Fitting a nanobody to a polar site on flavodoxin

A surface of serines, threonines, exposed backbone and charged side chains is already well served by water, so a binder has to make up for the hydrogen bonds it displaces. Flavodoxin from Clostridium saccharobutylicum poses this problem where several polar loops meet a helix bearing both positive and negative charges.

Target sequence: MKISILYSSKTGKTERVAKLIEEGVKRSGNIEVKTMNLDAVDKKFLQESEGIIFGTPTYYANISWEMKKWIDESSEFNLEGKLGAAFSTANSIAGGSDIALLTILNHLMVKGMLVYSGGVAFGKPKTHLGYVHINEIQENEDENARIFGERIANKVKQIF

Starting nanobody: EVQLVESGGGVVQPGGSLRLSCAASGFTDNIYYMSWVRQAPGKGPEWVSWIYLKDGTTFYADSVKGRFTISRDNSKNTLYLQMNSLRPEDTALYYCATDDSYSEEFISSSQGTLVTVSS

Co-folded model of the target and the binder:
């Protein structure tokens, strides 16, 4: 089984969180994972993936321009029936990250994906719409990113 | 106003080493990171490494991981990039930059110092 992690990052901050999520996917076991910038996507690996995790910085309470462009231009990929999930990065808790996550998830649903929040009725961290990484909060945020990746990987193995 | 002045560029052979320095002044409370960024001829900017100023956490682009080391001297407000095992593809204009937490935008950057790796 394969999972792709696709991210938009100009300064490497969101890229670092994507790599932490990758560590969590690997920790689940028996999953091939590739973490890829949107400008350098391995198209074969992406098409062969059962799960795709999308990551964006939160810009003005929404996704990055690069993420929006990629999604709008992604008609060459058949994403129907794949598991989709989202993460974002933000300066603060109330920085509009939920809108960024919902924007990703809505686009994934239009593409026919099954979307998954990270499985959060109970337990920590709670990932209601996906994962938000708040850099100013240093209370084990890195481990929360890994837990999110592991949860997505476990869900992929459950479904596929 | 944040001011950044870099130095240490030059010409080296493949496998060689260089150390870049970036002297910084005029920091404000919204500066959380210092970064090294490079721009190869005819290409867009590529972040190389950053350091989080509050706890010293570092991160590296995959293309330089294991070869480059970012560090900071807090007493001199100086950022360093130790570049080892240099390759021709490391040839670029290198500059330092500052940014806030997660804007994915640089607030200030230096002019740049040229690093050329050729035999």
């Amino acid at each position: 089984m394969k999972i792709s992690i696709l991210y938009s990052s100009k300064t490497g901050k969101t890229e670092r969180v994507a790599k932490l999520i990758e560590e969590g996917v690997k920790r689940s076991g028996n999953i091939e994972v590739k973490t890829m910038n949107l400008d350098a996507v391995d198209k074969k690996f992406l098409q062969e993936s059962e799960g795709i995790i999308f990551g964006t910085p939160t810009y003005y309470a929404n996704i990055s321009w690069e993420m929006k462009k990629w999604i709008d231009e992604s008609s060459e990929f058949n994403l129907e029936g794949k598991l989709g999930a989202a993460f974002s990065t933000a300066n603060s808790i109330a920085g509009g990250s939920d809108i960024a996550l919902l924007t990703i998830l809505n686009h994934l649903m239009v593409k026919g994906m099954l979307v998954y929040s990270g499985g959060v009725a109970f337990g920590k961290p709670k990932t209601h719409l996906g994962y938000v990484h708040i850099n100013e909060i240093q209370e084990n945020e890195d481990e929360n990113a890994r837990i999110f990746g592991e949860r997505i990987a476990n869900k992929v193995k459950q479904i596929f | 106003e944040v001011q950044l002045v870099e130095s240490g560029g030059g010409v080296v052979q493949p496998g060689g080493s260089l150390r870049l320095s970036c002297a910084a002044s005029g920091f404000t409370d919204n500066i959380y990171y210092m970064s090294w960024v490079r721009q190869a001829p005819g290409k867009g900017p590529e972040w190389v490494s950053w350091i989080y100023l509050k706890d010293g956490t570092t991160f590296y682009a995959d293309s330089v991981k294991g070869r480059f080391t970012i560090s900071r001297d807090n007493s001199k407000n100086t950022l360093y990039l130790q570049m080892n095992s240099l390759r021709p593809e490391d040839t670029a204009l290198y500059y330092c930059a500052t940014d806030d937490s997660y804007s994915e935008e640089f607030i200030s950057s230096s002019q740049g110092t040229l690093v050329t790796v050729s035999s």

Residues are numbered sequentially along each chain, not by an antibody convention. All structures and outcomes here are computed predictions, untested by experiment. Each round makes a replacement in the baseline, the best design so far.

The first round makes Y52Q, and predicted affinity is higher. Binder Tyr52 only grazes target Asn135 and Gln138, as does the glutamine that replaces it. Elsewhere, binder Glu104 loses its packing on target Thr11 and its backbone hydrogen bond to target Tyr59. A flexible amide may suit this polar edge better than a ring, but the contacts do not explain the gain. Gln52 joins the baseline.

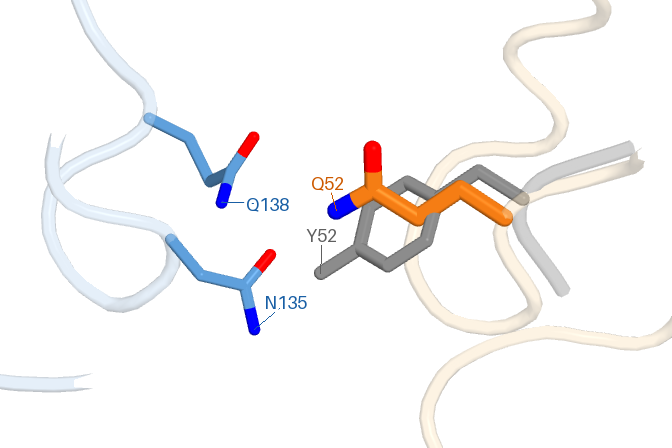
Y52Q beside target Asn135 and Gln138, with the old side chain gray, the new one orange and target residues blue. Dashes in these pictures mark polar contacts in a single prediction; the discussion ignores those that don't recur across predictions.

With F106Y, the design ranks slightly better. Either ring rests against Thr11, in the target loop leading into the helix. The added hydroxyl may be more comfortable in these polar surroundings, although it makes no new hydrogen bond to the target. Tyr106 is carried forward.

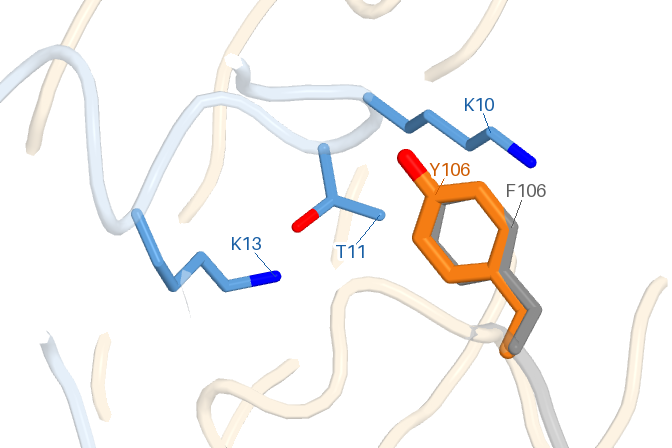
F106Y with target Lys10, Thr11 and Lys13.

Y32L leaves predicted affinity about the same. Binder Tyr32 brushes target Asn135 and Glu136, whereas leucine packs against Glu136. Meanwhile, binder Trp50 loses a hydrogen bond to the backbone of target Gly12, and binder Tyr102 comes away from target Ala90. Gains and losses may cancel, and Tyr32 stays.

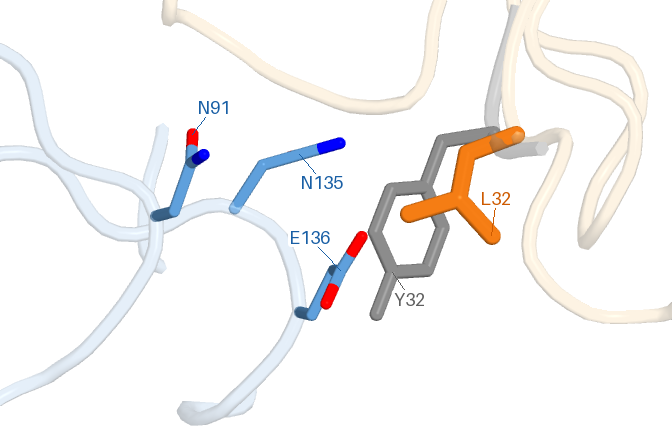
Y32L with target Asn91, Asn135 and Glu136.

Next comes T57S, which ranks level with the baseline. Removing the methyl group ends a marginal contact with target Arg16. Other contacts shuffle: binder Phe59 reaches target Lys19, for example, while binder Trp47 lets go of target Glu15. Position 57 seems to contribute little itself, and the threonine is retained.

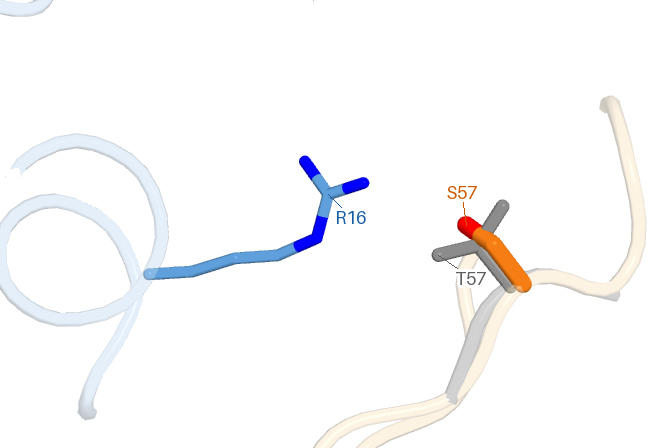
T57S with target Arg16.

Y33H is predicted to impair binding severely. Binder Tyr33 lies against target Lys13 and hydrogen-bonds to target Asn135, bridging the helix and a neighbouring loop. With histidine, the nanobody cannot be placed reliably, so there are no new contacts to interpret. The shorter, more polar ring may be a poor partner for the lysine's hydrocarbon stem. The baseline keeps Tyr33.

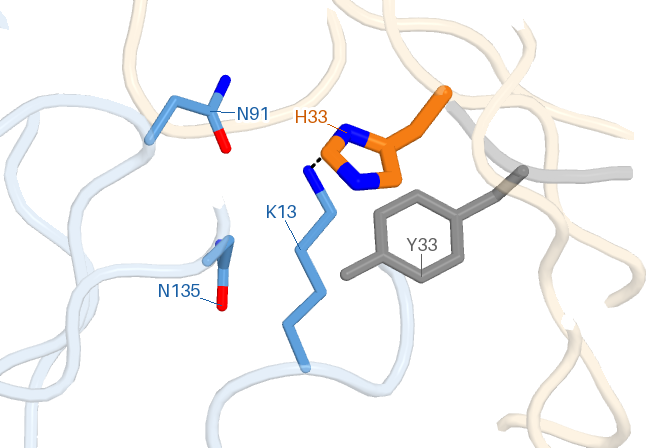
Y33H with target Lys13, Asn91 and Asn135.

After D100P, predicted affinity is far lower. Binder Asp100, in the third antigen-binding loop (CDR3), hydrogen-bonds through its backbone to target Asn91. The proline variant yields no trustworthy complex. Proline removes both the carboxylate and the backbone NH and restricts the chain's shape, any of which could upset this loop. The replacement is dropped.

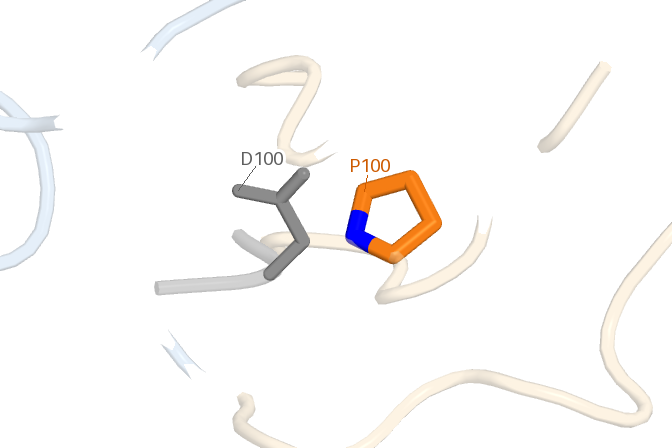
D100P, with the earlier binder superimposed on the new pose.

Y106D ranks far worse. The ring that covers target Thr11 gives way to a short, charged side chain, and the binding arrangement becomes uncertain. Since phenylalanine and tyrosine both serve here, the likely need is for a broad packing surface, whereas aspartate offers little and is costly to take out of water. Tyr106 remains.

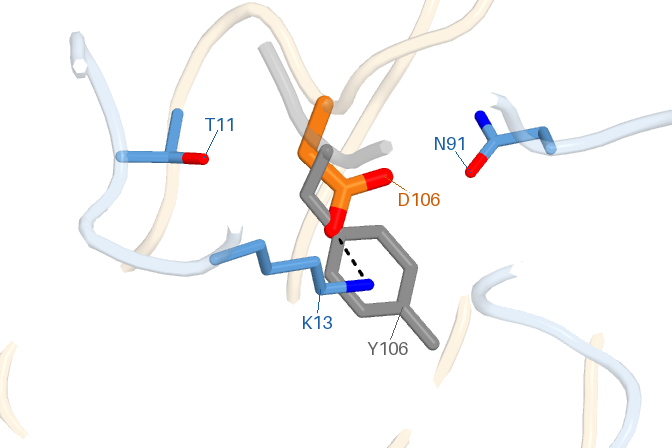
Y106D with target Thr11, Lys13 and Asn91, the earlier binder overlaid on the new pose.

The replacement E104I lowers predicted affinity sharply. Binder Glu104 hydrogen-bonds to the side chains of target Ser9, Thr11 and Thr14 and to the backbone of Lys10, Thr11 and Thr14, while packing against target Ser9, Pro57 and Tyr59. In flavodoxins, the loop around Thr11 normally cradles the phosphate of the flavin cofactor. Its hydroxyls and backbone NH groups suit an anion, and isoleucine's side chain can accept no hydrogen bond from them. That plausibly explains why no convincing placement emerges, and Glu104 stays.

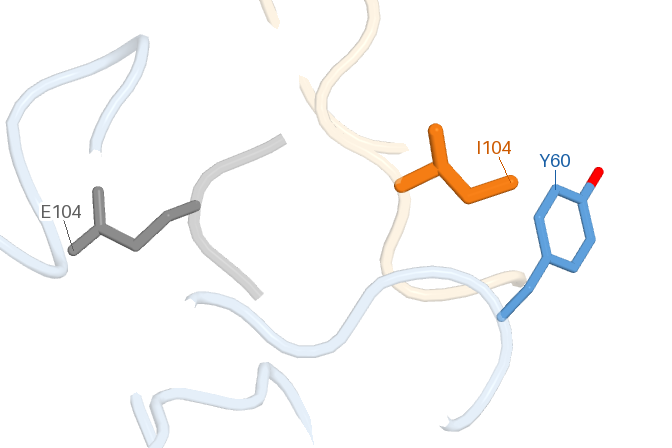
E104I with target Tyr60, the earlier binder overlaid on the new pose.

At the same position, E104Y ranks far below the baseline, again without a dependable model of the complex. Tyrosine can hydrogen-bond, but a neutral hydroxyl on a bulky ring is a poor substitute for a compact carboxylate among so many donors. Together with the isoleucine result, this suggests that the pocket favors glutamate's charge and shape. The baseline is unchanged.

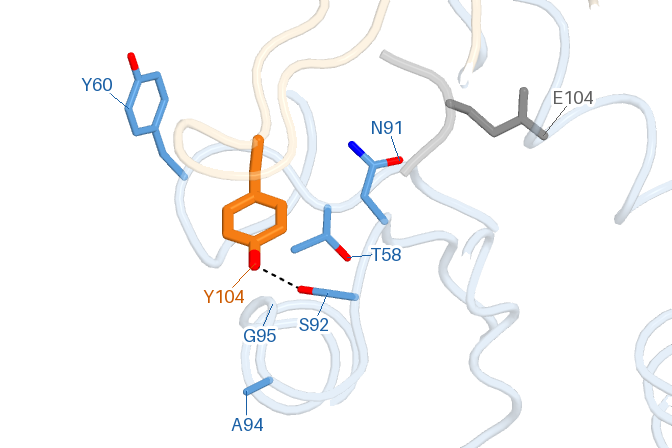
E104Y with target Thr58, Tyr60, Asn91 and Ser92, the earlier binder overlaid on the new pose.

For Y33W, predicted affinity is much lower. Tyrosine's contacts with target Lys13 and Asn135 give way to an unresolved binding mode. Tryptophan lacks the hydroxyl, and its larger ring system may not fit the space. As with histidine, being aromatic is evidently not enough, and Tyr33 is kept.

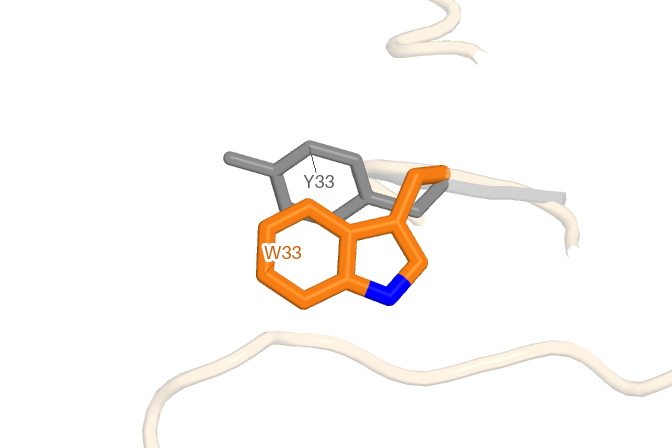
Y33W, with the earlier binder superimposed on the new pose.

F59W is predicted to impair binding. Binder Phe59 sits on the target helix against Glu15 and Arg16, whereas tryptophan sits against Arg16 and Lys19. Binder Trp50 loses its hold on target Gly12, and binder Ser101 loses a hydrogen bond to target Asn91. New hydrogen bonds, including one from binder Lys54 to target Gln138, apparently do not compensate. The larger ring may nudge the nanobody off its seat on the helix, and Phe59 stays.

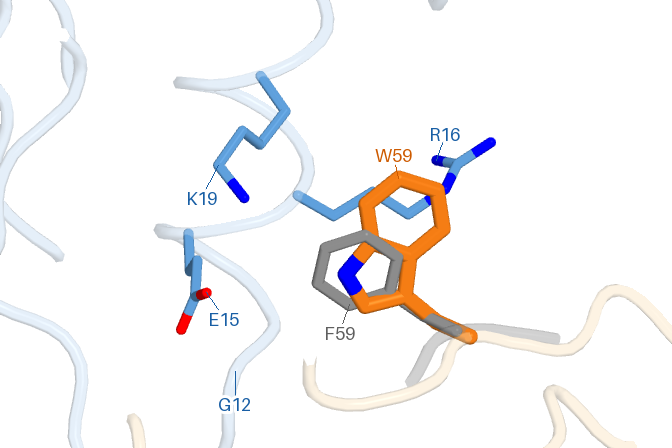
F59W with target Gly12, Glu15, Arg16 and Lys19.

S101G ranks better than the baseline. Binder Ser101 packs against target Asn91 and hydrogen-bonds to it, while glycine only skims target Thr11, Lys13 and Asn91. The gains appear on either side: the backbone of binder Asp100 now bonds to target Asn135, and binder Tyr102 reaches target Val17. Glycine's small size and backbone freedom probably let CDR3 settle more closely, showing how a residue can give up its own contacts and still help. Gly101 enters the baseline.

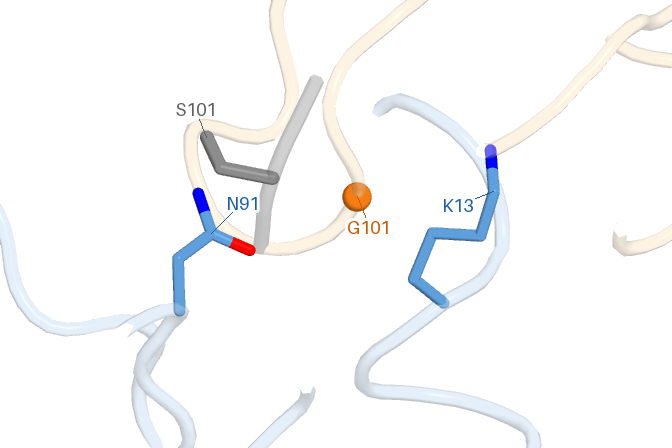
S101G with target Lys13 and Asn91.

On this baseline, Y33T makes little difference to predicted affinity. Threonine still packs against target Lys13 but loses the hydrogen bond to Asn135. Binder Trp50 and Gln52 pick up contacts with target Glu136, while binder Asp100 and Ser103 lose backbone hydrogen bonds to the target. Neither the ring nor its bond to Asn135 is therefore essential, at least with Gly101 present. Fitting against Lys13 may be what matters, though the contacts do not show why threonine manages where histidine and tryptophan do not. Tyr33 is retained.

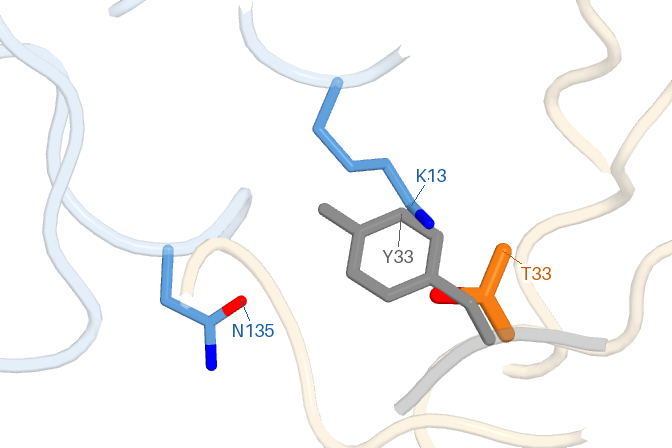
Y33T with target Lys13 and Asn135.

D100V brings a large drop in predicted affinity. Binder Asp100 now hydrogen-bonds to target Asn91 through its side chain, and to Asn91 and Asn135 through its backbone. The valine variant has no reliable docked structure. Because valine keeps the backbone NH, losing that group cannot explain both this result and proline's. A shared cause could be the missing carboxylate, or a loop shape that neither residue adopts easily. Asp100 stays.

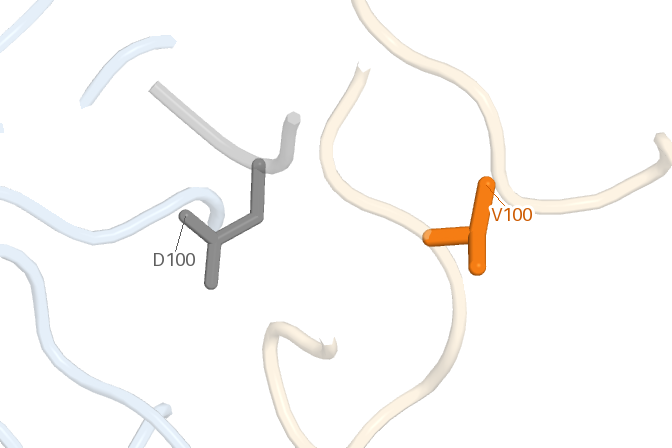
D100V, with the earlier binder superimposed on the new pose.

With K54T, the ranking hardly moves. Binder Lys54 leans on target Gln138, while the shorter threonine finds no consistent partner. Binder Tyr33 gains packing on target Asn135, and binder Tyr102 and Ser103 lose contacts with target Val17 and Tyr59, respectively. The lysine's contact looks dispensable, but the replacement offers no advantage and is not adopted.

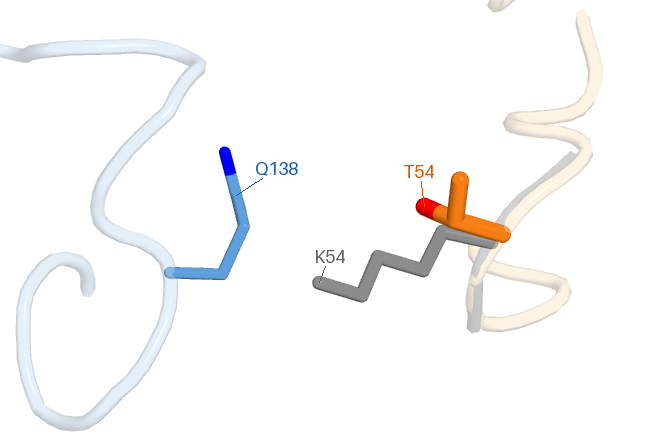
K54T with target Gln138.

Y102T ranks worse. The ring of binder Tyr102 nestles among target Lys13, Val17, Thr89, Ala90, His133 and Asn135, and its backbone bonds to target Asn91. Threonine makes only glancing contact with target Thr58 and Asn91, and binder Asp100 loses its bond to target Asn135. Binder Tyr32 and Tyr33 gain contacts, but these probably cannot make up for an emptied, partly nonpolar pocket. Tyr102 is kept.

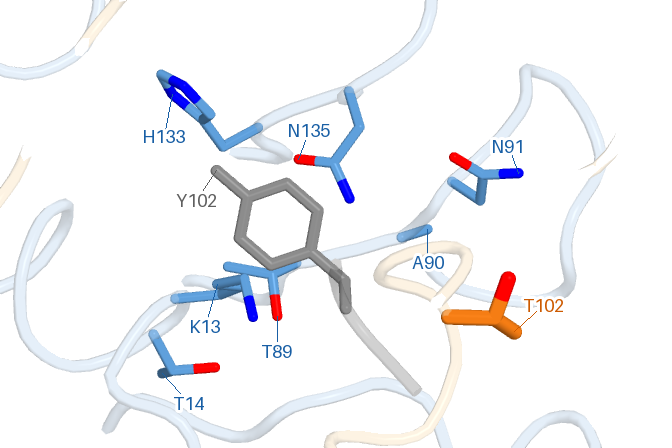
Y102T with target Lys13, Thr14, Thr89, Ala90, Asn91, His133 and Asn135.

The best design overall carries Y52Q/S101G/F106Y. It ranks far better than the start, and its interface is predicted with moderate confidence.

Final nanobody: EVQLVESGGGVVQPGGSLRLSCAASGFTDNIYYMSWVRQAPGKGPEWVSWIQLKDGTTFYADSVKGRFTISRDNSKNTLYLQMNSLRPEDTALYYCATDDGYSEEYISSSQGTLVTVSS

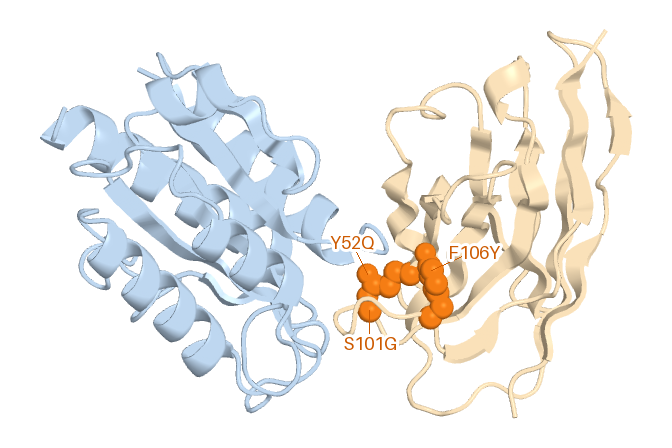
The final complex, with the target pale blue, the binder pale orange and side chains that differ from the start as orange spheres.

The predictions favor a binder anchored through CDR3. Glu104 supplies a carboxylate to the target's donors between Ser9 and Thr14, Tyr102 fills the pocket beside target Val17 and Ala90, Asp100 bonds to target Asn91 and Asn135, and an aromatic ring at 106 covers target Thr11. Glycine at 101 appears to help this loop fit.

Along the target helix, they favor phenylalanine over tryptophan at binder position 59, and tyrosine or threonine at 33 against target Lys13. Binder Trp47 and Trp50 add packing, and binder Asp99 and Asp62 form salt bridges with target Lys13 and Lys19, respectively, though no round tests them. At the binder's rim, glutamine is preferred to tyrosine at 52, while 32, 54 and 57 tolerate the replacements tried. The changes to avoid, by these predictions, are isoleucine or tyrosine at 104, proline or valine at 100, histidine or tryptophan at 33, and trading the ring at 102 or 106 for a short polar side chain.